Mutating a minibinder against bacterial 3-hydroxylacyl-ACP dehydratase

The target is a bacterial 3-hydroxylacyl-ACP dehydratase: MQLNQKEIEALIPHSGAMSLLNEVLKWDEDHIICLANSHRSKHNPLRYENTLSSVCGVEYAAQAMAVHGALSKGDPDEEPRPGYLASIKNLDLLVSSLDDIESDLMIEAELLMRDKEFLVYQFRVLSEDLNLLSGRAIISIKGSSIN

The starting minibinder is: QYLYLYNFNGKLLARVPLKNPKSADINAYIVGEDEDGNFSVYVEAKYITDDDEPEEVEGYYYYAGPDAPPKDADKLTEEQLEKAKKQKERLDSI

Here is the predicted structure of the unmutated complex.
């Protein structure tokens, strides 16, 4: 199934320049693939000193995972719970900057595990089959209080 | 240069400062939240800077909002640090 940017913005609260994804190419129970072109925008809010560091790709991945979570609701009677990125593990940065990437970014996320408290994803961000960054994310779904 | 950690509502939770990383292996964990909604983060990173110098960062950071510099973890109480260590161990085990 494919989603455009308006459909993505309806699923997650990010809007305007902070809405980083342009399209969902496909998704299923355990996977999502998205495209983004916002790395080329000079108004990208993640820029620091006019540079978009590859570490900012984590936010692209986080938005893809949030979209996947919203699409994959199992229980229609379940109240929405805000999730947050509780941990990043093994974040490998393979390039230093996204600025020189002229083609679209492809964001891939795979759900490895789910329980009542956490979602675990493996993710990577690519362009034209070149790996730009990858990592594993732990999403907390119990809420924001952790102390 | 920063690693930004957001929740799914688009709220910025933390900014992890990194010195122009170009090749990196990073682990970051949100390990605490105080009564004002400010977060503490444990970071473990090994990376190469743009000047090809190795950098290694390990420690706790406290964040008081998107525009404020990270506060030193020395501002946390011993009880807060013990809770943060337990949460880091919990997240690390997943």

All structures and binding effects described here are computed, not measured.

1. The first mutant is Q1N+I26K+N27Y+I30S. In the starting binder, the first incumbent, Q1 rests on target S53, I26 makes backbone hydrogen bonds with target N90 and L91, N27 bonds to the backbone of N90, and I30 lies against target Y84 and A86. Predicted affinity decreases sharply. The mutant cannot be placed reliably on the target, so its contacts are unknown. Making two isoleucines polar may undermine the binder's third strand, which pairs with the target, but no single mutation can be blamed.

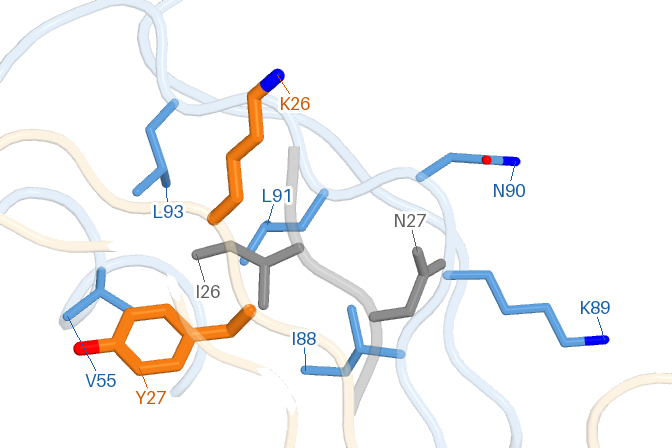
Binder I26K+N27Y near target I88, K89, N90 and L91, with old side chains gray, new ones orange and target residues blue. Dashes in these pictures mark polar contacts in a single prediction; some don't hold up in repeat predictions, and the text doesn't count them.

2. Next comes F8I+I26F+I30L+E33W. Binder F8, in a loop, contacts target M65, A66, G83 and I139, while I26 and I30 sit as above and E33 grazes target S145 to N147. Computed binding goes down, and the starting design stays. I8 keeps A66 and G83 but loses M65 and I139. F26 and L30 preserve the old contacts, W33 meets S145, and binder Y29 leaves target S87. Lost packing or a poorer fit along the strand could be responsible.

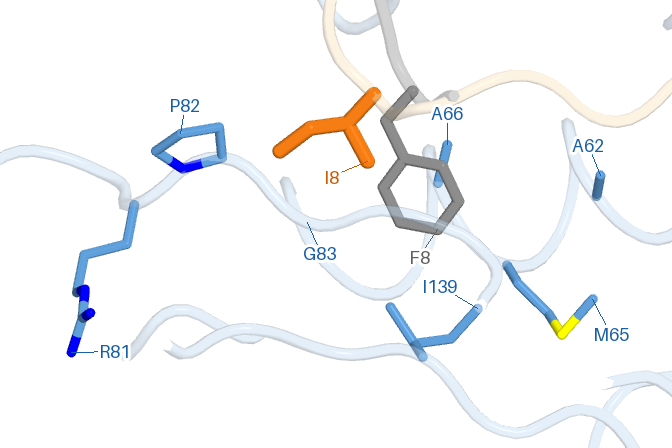
Binder F8I among target M65, A66, G83 and I139.

3. Y2F+N9Y alters binder Y2, which lies on target Y48 from the first strand, and loop residue N9, which skims target P13 and P82. Predicted affinity increases, and this mutant becomes the incumbent. F2 still lies on Y48, so that contact seems not to need the hydroxyl, and Y9 rests on P82. The binder also shifts: its K22 takes over backbone pairing with target L93, its A24 pairs with target L91, and its Y6 reaches target H14. The gain may owe as much to this new strand register as to either side chain.

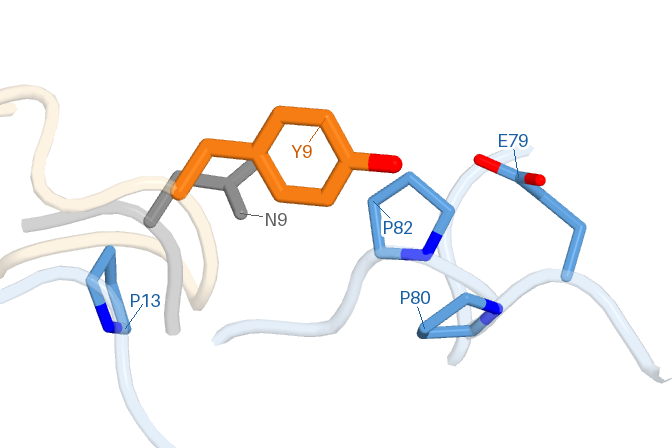
Binder N9Y beside target P13 and P82.

4. In F8Q+A24V, the old binder F8 contacts target A66, G83 and I139, and A24 both pairs with and leans on target L91. Computed binding is essentially unchanged, so the incumbent stays. Q8 trades A66 and I139 for target P82 and keeps the backbone hydrogen bond to G83, while V24 behaves like the alanine. Unless the mutations offset each other, the aromatic ring at position 8 appears dispensable, which cautions against blaming mutant 2 on its loss.

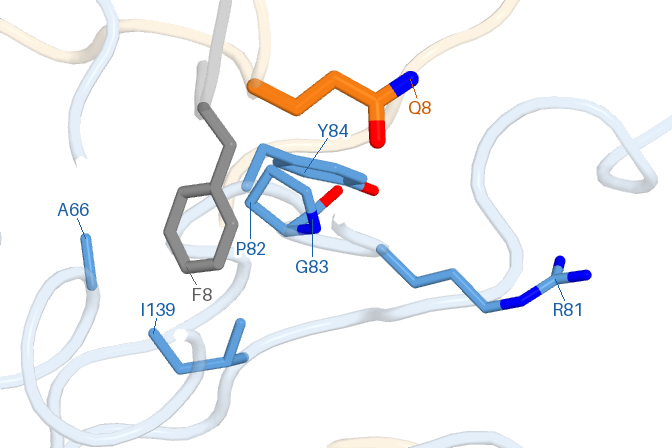
Binder F8Q with target A66, P82, G83 and I139.

5. A24R replaces the same binder alanine, against target L91, with a long, charged residue. The result is a decrease in predicted affinity. R24 only brushes target L91 and D92, and the binder moves: its D25 now pairs with L91, and its P21 and K22 let go of target L93. Since valine preserves the pairing, this strand position probably suits a compact, nonpolar side chain.

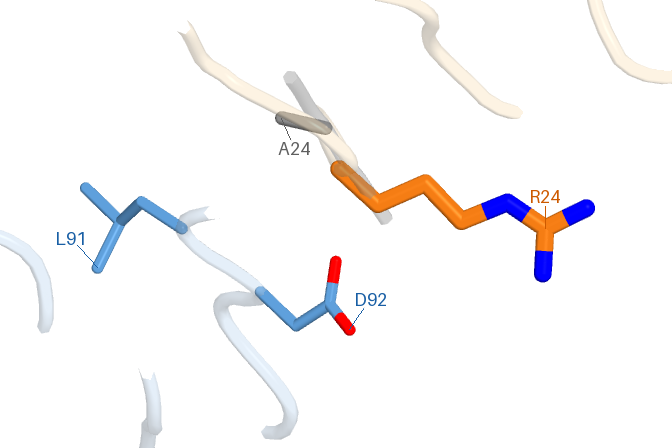
Binder A24R near target L91 and D92, with the old binder laid onto the new pose.

6. N27Y is now tested alone. In the incumbent, binder N27 hydrogen bonds to target S87 from the third strand. Computed binding goes up, and the mutation is carried forward. Y27 makes only glancing contact with target A86 and S87, and binder I94 gains a backbone hydrogen bond to target R136. The local contacts do not explain the gain. Note that N27Y is also part of mutant 1: a helpful mutation can be hidden in a losing combination.

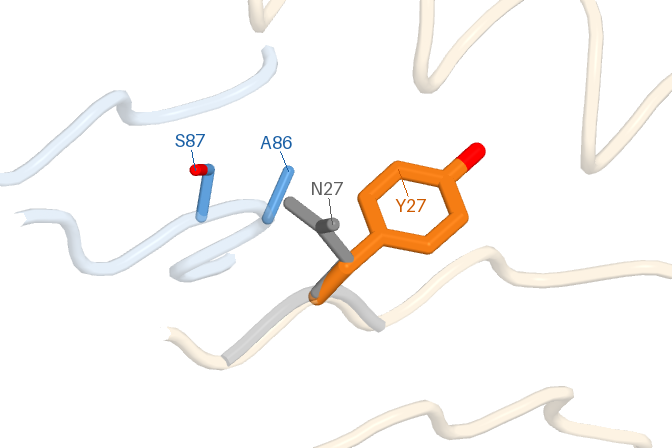
Binder N27Y next to target A86 and S87.

7. P21D changes the binder loop proline that sits on target L93. Predicted affinity decreases. D21 hardly reaches target L93 or S96, and other contacts disappear, including binder A24 on target L91 and the salt bridge from binder D92 to target K89. Proline offers a nonpolar ring and a restricted backbone, so aspartate plausibly both mismatches the leucine and loosens the loop leading into the paired strand.

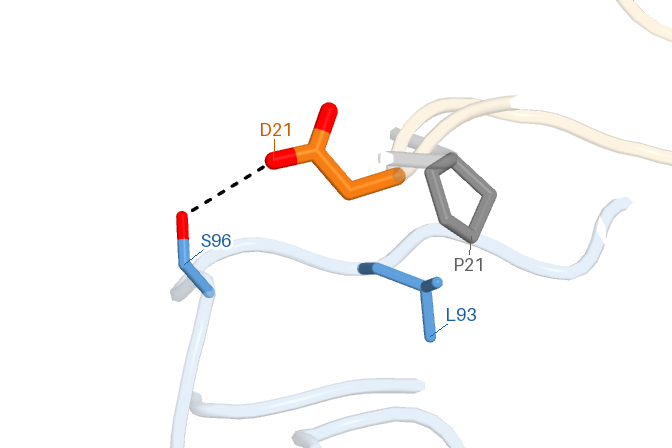
Binder P21D near target L93 and S96.

8. Y9N+Y29F+Y60V+R90K spans much of the binder. Y9 rests on target P82, Y29 grazes target Y84, Y60 has no lasting target contact, and helix residue R90 forms a salt bridge with target E117 while lying on target F118. Computed binding goes up, giving a new incumbent. F29 packs against target A86 and I146, and binder Y27 settles onto target S87 and K89. N9 and K90 keep their predecessors' contacts, and V60 stays off the interface. Better nonpolar packing around position 29 is a reasonable explanation, though that mutation is not isolated. Tyrosine at position 9 is evidently not required.

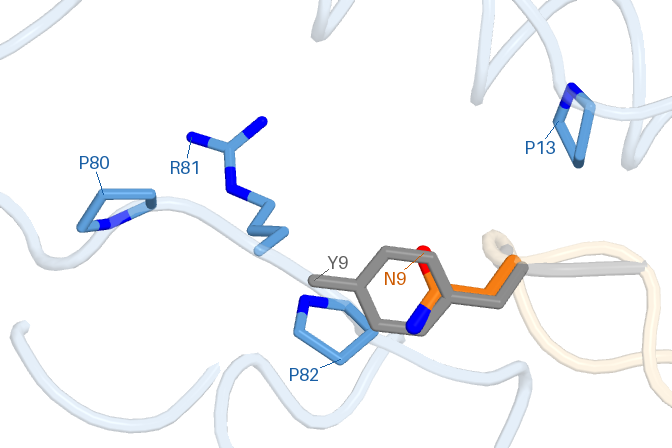
Binder Y9N beside target P13, R81 and P82.

9. Y6S removes a ring from the binder's first strand that touches target H14, M18 and E59. Here predicted affinity decreases. S6 hydrogen bonds to E59 but reaches neither H14 nor M18. Although binder L12 now meets M18, a small polar side chain apparently cannot replace the broad surface that tyrosine covers.

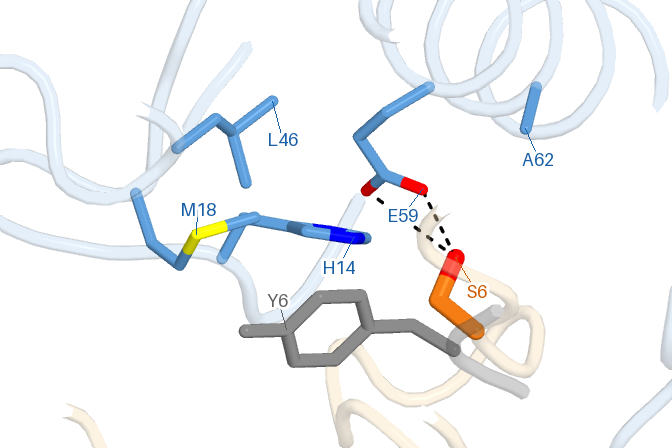
Binder Y6S among target H14, M18 and E59.

10. L3V+I94V shortens two nonpolar binder residues: L3, on target helix residues V55 and V58, and the terminal I94, on target M113 and F118. Computed binding goes down. Both valines keep those partners, and V94 adds target V120, but binder F29 loses target A86 and I146. Shorter side chains may seat the binder less well overall, although contacts at the mutated sites show no clear cause.

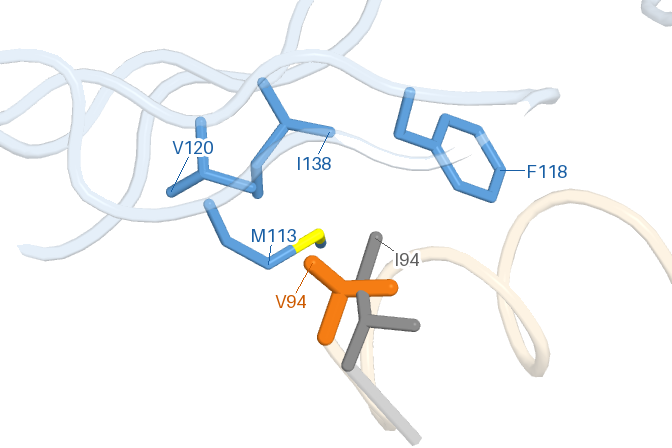
Binder I94V with target M113, F118, V120 and I138.

11. F39W enlarges a residue in the binder's fourth strand that just reaches target G143. Predicted affinity decreases with this change. W39 has no persistent target contact, binder F29 comes off target A86 and I146, and binder I30 loses its backbone hydrogen bond to target Y84. The bulkier ring may act indirectly, by disturbing the third strand.

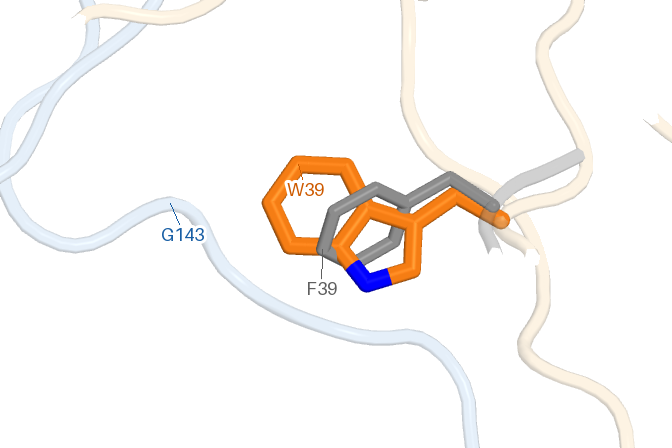
Binder F39W and target G143.

12. Consider S23I+D25S+D92E+I94N. Binder S23 skims target L91, D25 bonds to the backbone of target N90, D92 forms a salt bridge with target K89, and I94 lies on target M113 and F118. Computed binding goes down steeply. All four new residues make only marginal contact, so the hydrogen bond, salt bridge and terminal packing vanish together. These losses probably add up. Glutamate keeps the charge of aspartate, yet in this mutant that is not enough to keep the bridge.

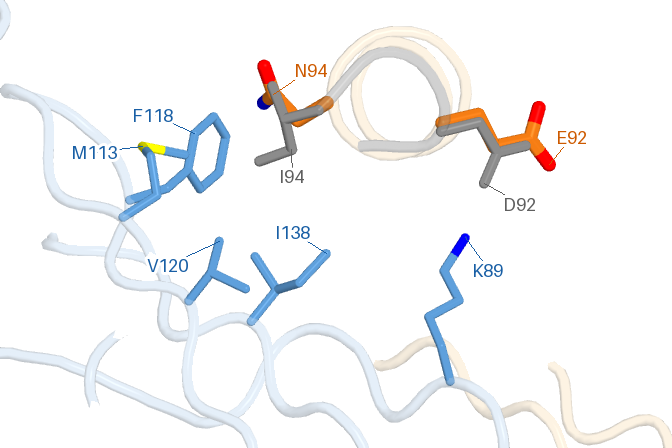
Binder D92E+I94N near target K89, M113 and F118.

13. F29L puts an aliphatic side chain in place of the binder ring that contacts target A86 and I146. Predicted affinity holds about level, and the incumbent is retained. L29 keeps A86 but not I146, and binder I30 and V31 lose backbone hydrogen bonds to the target's C-terminal tail. Leucine seems to be adequate here, and the tail contacts may contribute little.

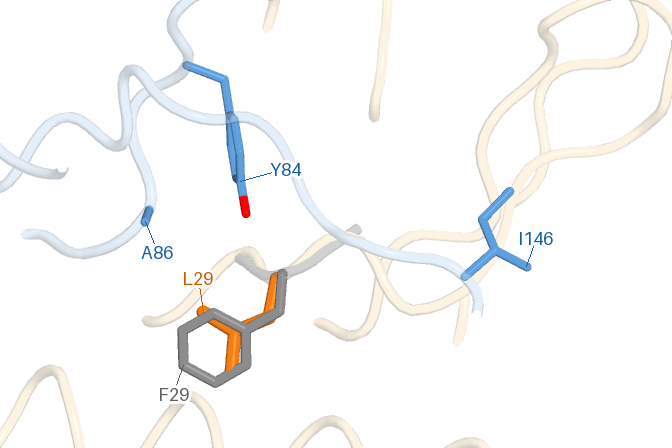
Binder F29L with target Y84, A86 and I146.

14. L18A trims a leucine in the binder's second strand that only brushes target V55. Computed binding goes down. Binder A18 and P21 now both rest on V55, while binder F29 and I30 lose contacts with the target's tail. Similar tail losses are tolerated in mutant 13, so the interface does not readily explain this result. The leucine may instead support the binder's own fold.

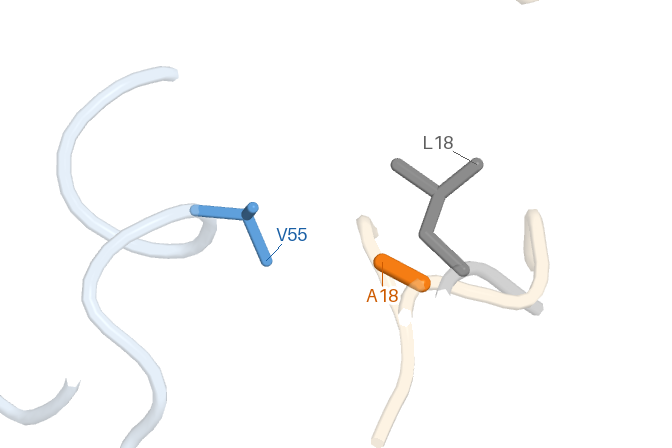
Binder L18A beside target V55.

15. I30N+G32L alters the binder's third strand. I30 lies against target Y84, S144 and S145, with backbone hydrogen bonds to Y84 and target I146, and G32 grazes S145. Predicted affinity decreases. N30 holds on to Y84 but loses the tail, L32 finds no steady partner, and binder F29 leaves target A86 and I146. Asparagine is more polar than isoleucine and less inclined to form strands, which may loosen this segment, though the added bulk at position 32 could also matter.

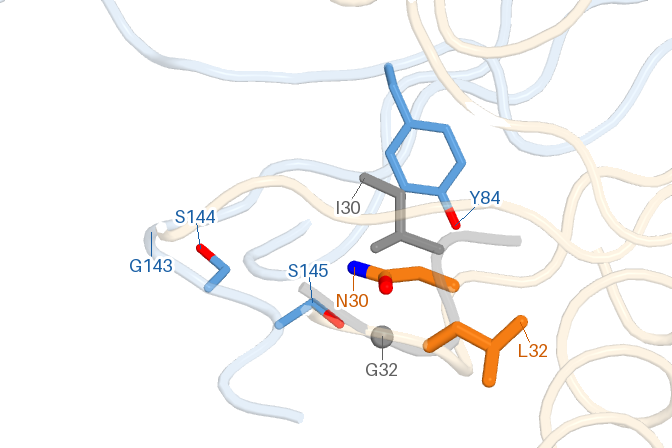
Binder I30N+G32L near target Y84, S144 and S145.

The best design overall is mutant 8, whose predicted affinity is far above that of the start and whose interface is modelled with confidence. It carries Y2F+N27Y+Y29F+Y60V+R90K, position 9 having returned to asparagine.

Its sequence is: QFLYLYNFNGKLLARVPLKNPKSADIYAFIVGEDEDGNFSVYVEAKYITDDDEPEEVEGVYYYAGPDAPPKDADKLTEEQLEKAKKQKEKLDSI

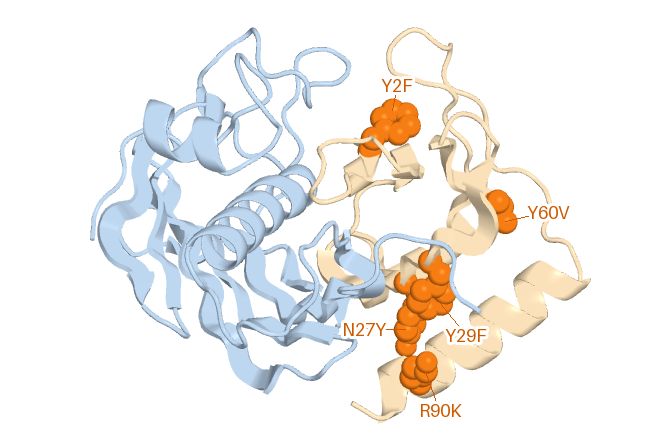
The final complex, with the target pale blue, the binder pale orange and side chains that differ from the start as orange spheres.

The predictions favor a binder whose residues 22 to 30 run along target Y84 to L93, held by backbone hydrogen bonds. On the binder, they favor proline at 21 leading into this strand, a compact nonpolar residue at 24, tyrosine at 27, and phenylalanine or leucine at 29 against target A86. Isoleucine is the safest choice at 26 and 30, although these positions are changed only alongside others.

Around that strand, the favored binder has an aromatic residue at 2 against target Y48, leucine at 3 against target V55 and V58, and a large ring at 6 across target H14, M18 and E59. Binder position 8 keeps its backbone bond to target G83 with each side chain tried. At the binder's C-terminal end, a basic residue at 90 meets target E117, aspartate at 92 meets target K89, and isoleucine at 94 covers target M113 and F118, with the evidence again coming from combined mutations.

The predictions argue against arginine at binder position 24, aspartate at 21, shrinking Y6 or L18, enlarging F39, and making several nonpolar contact residues polar at once.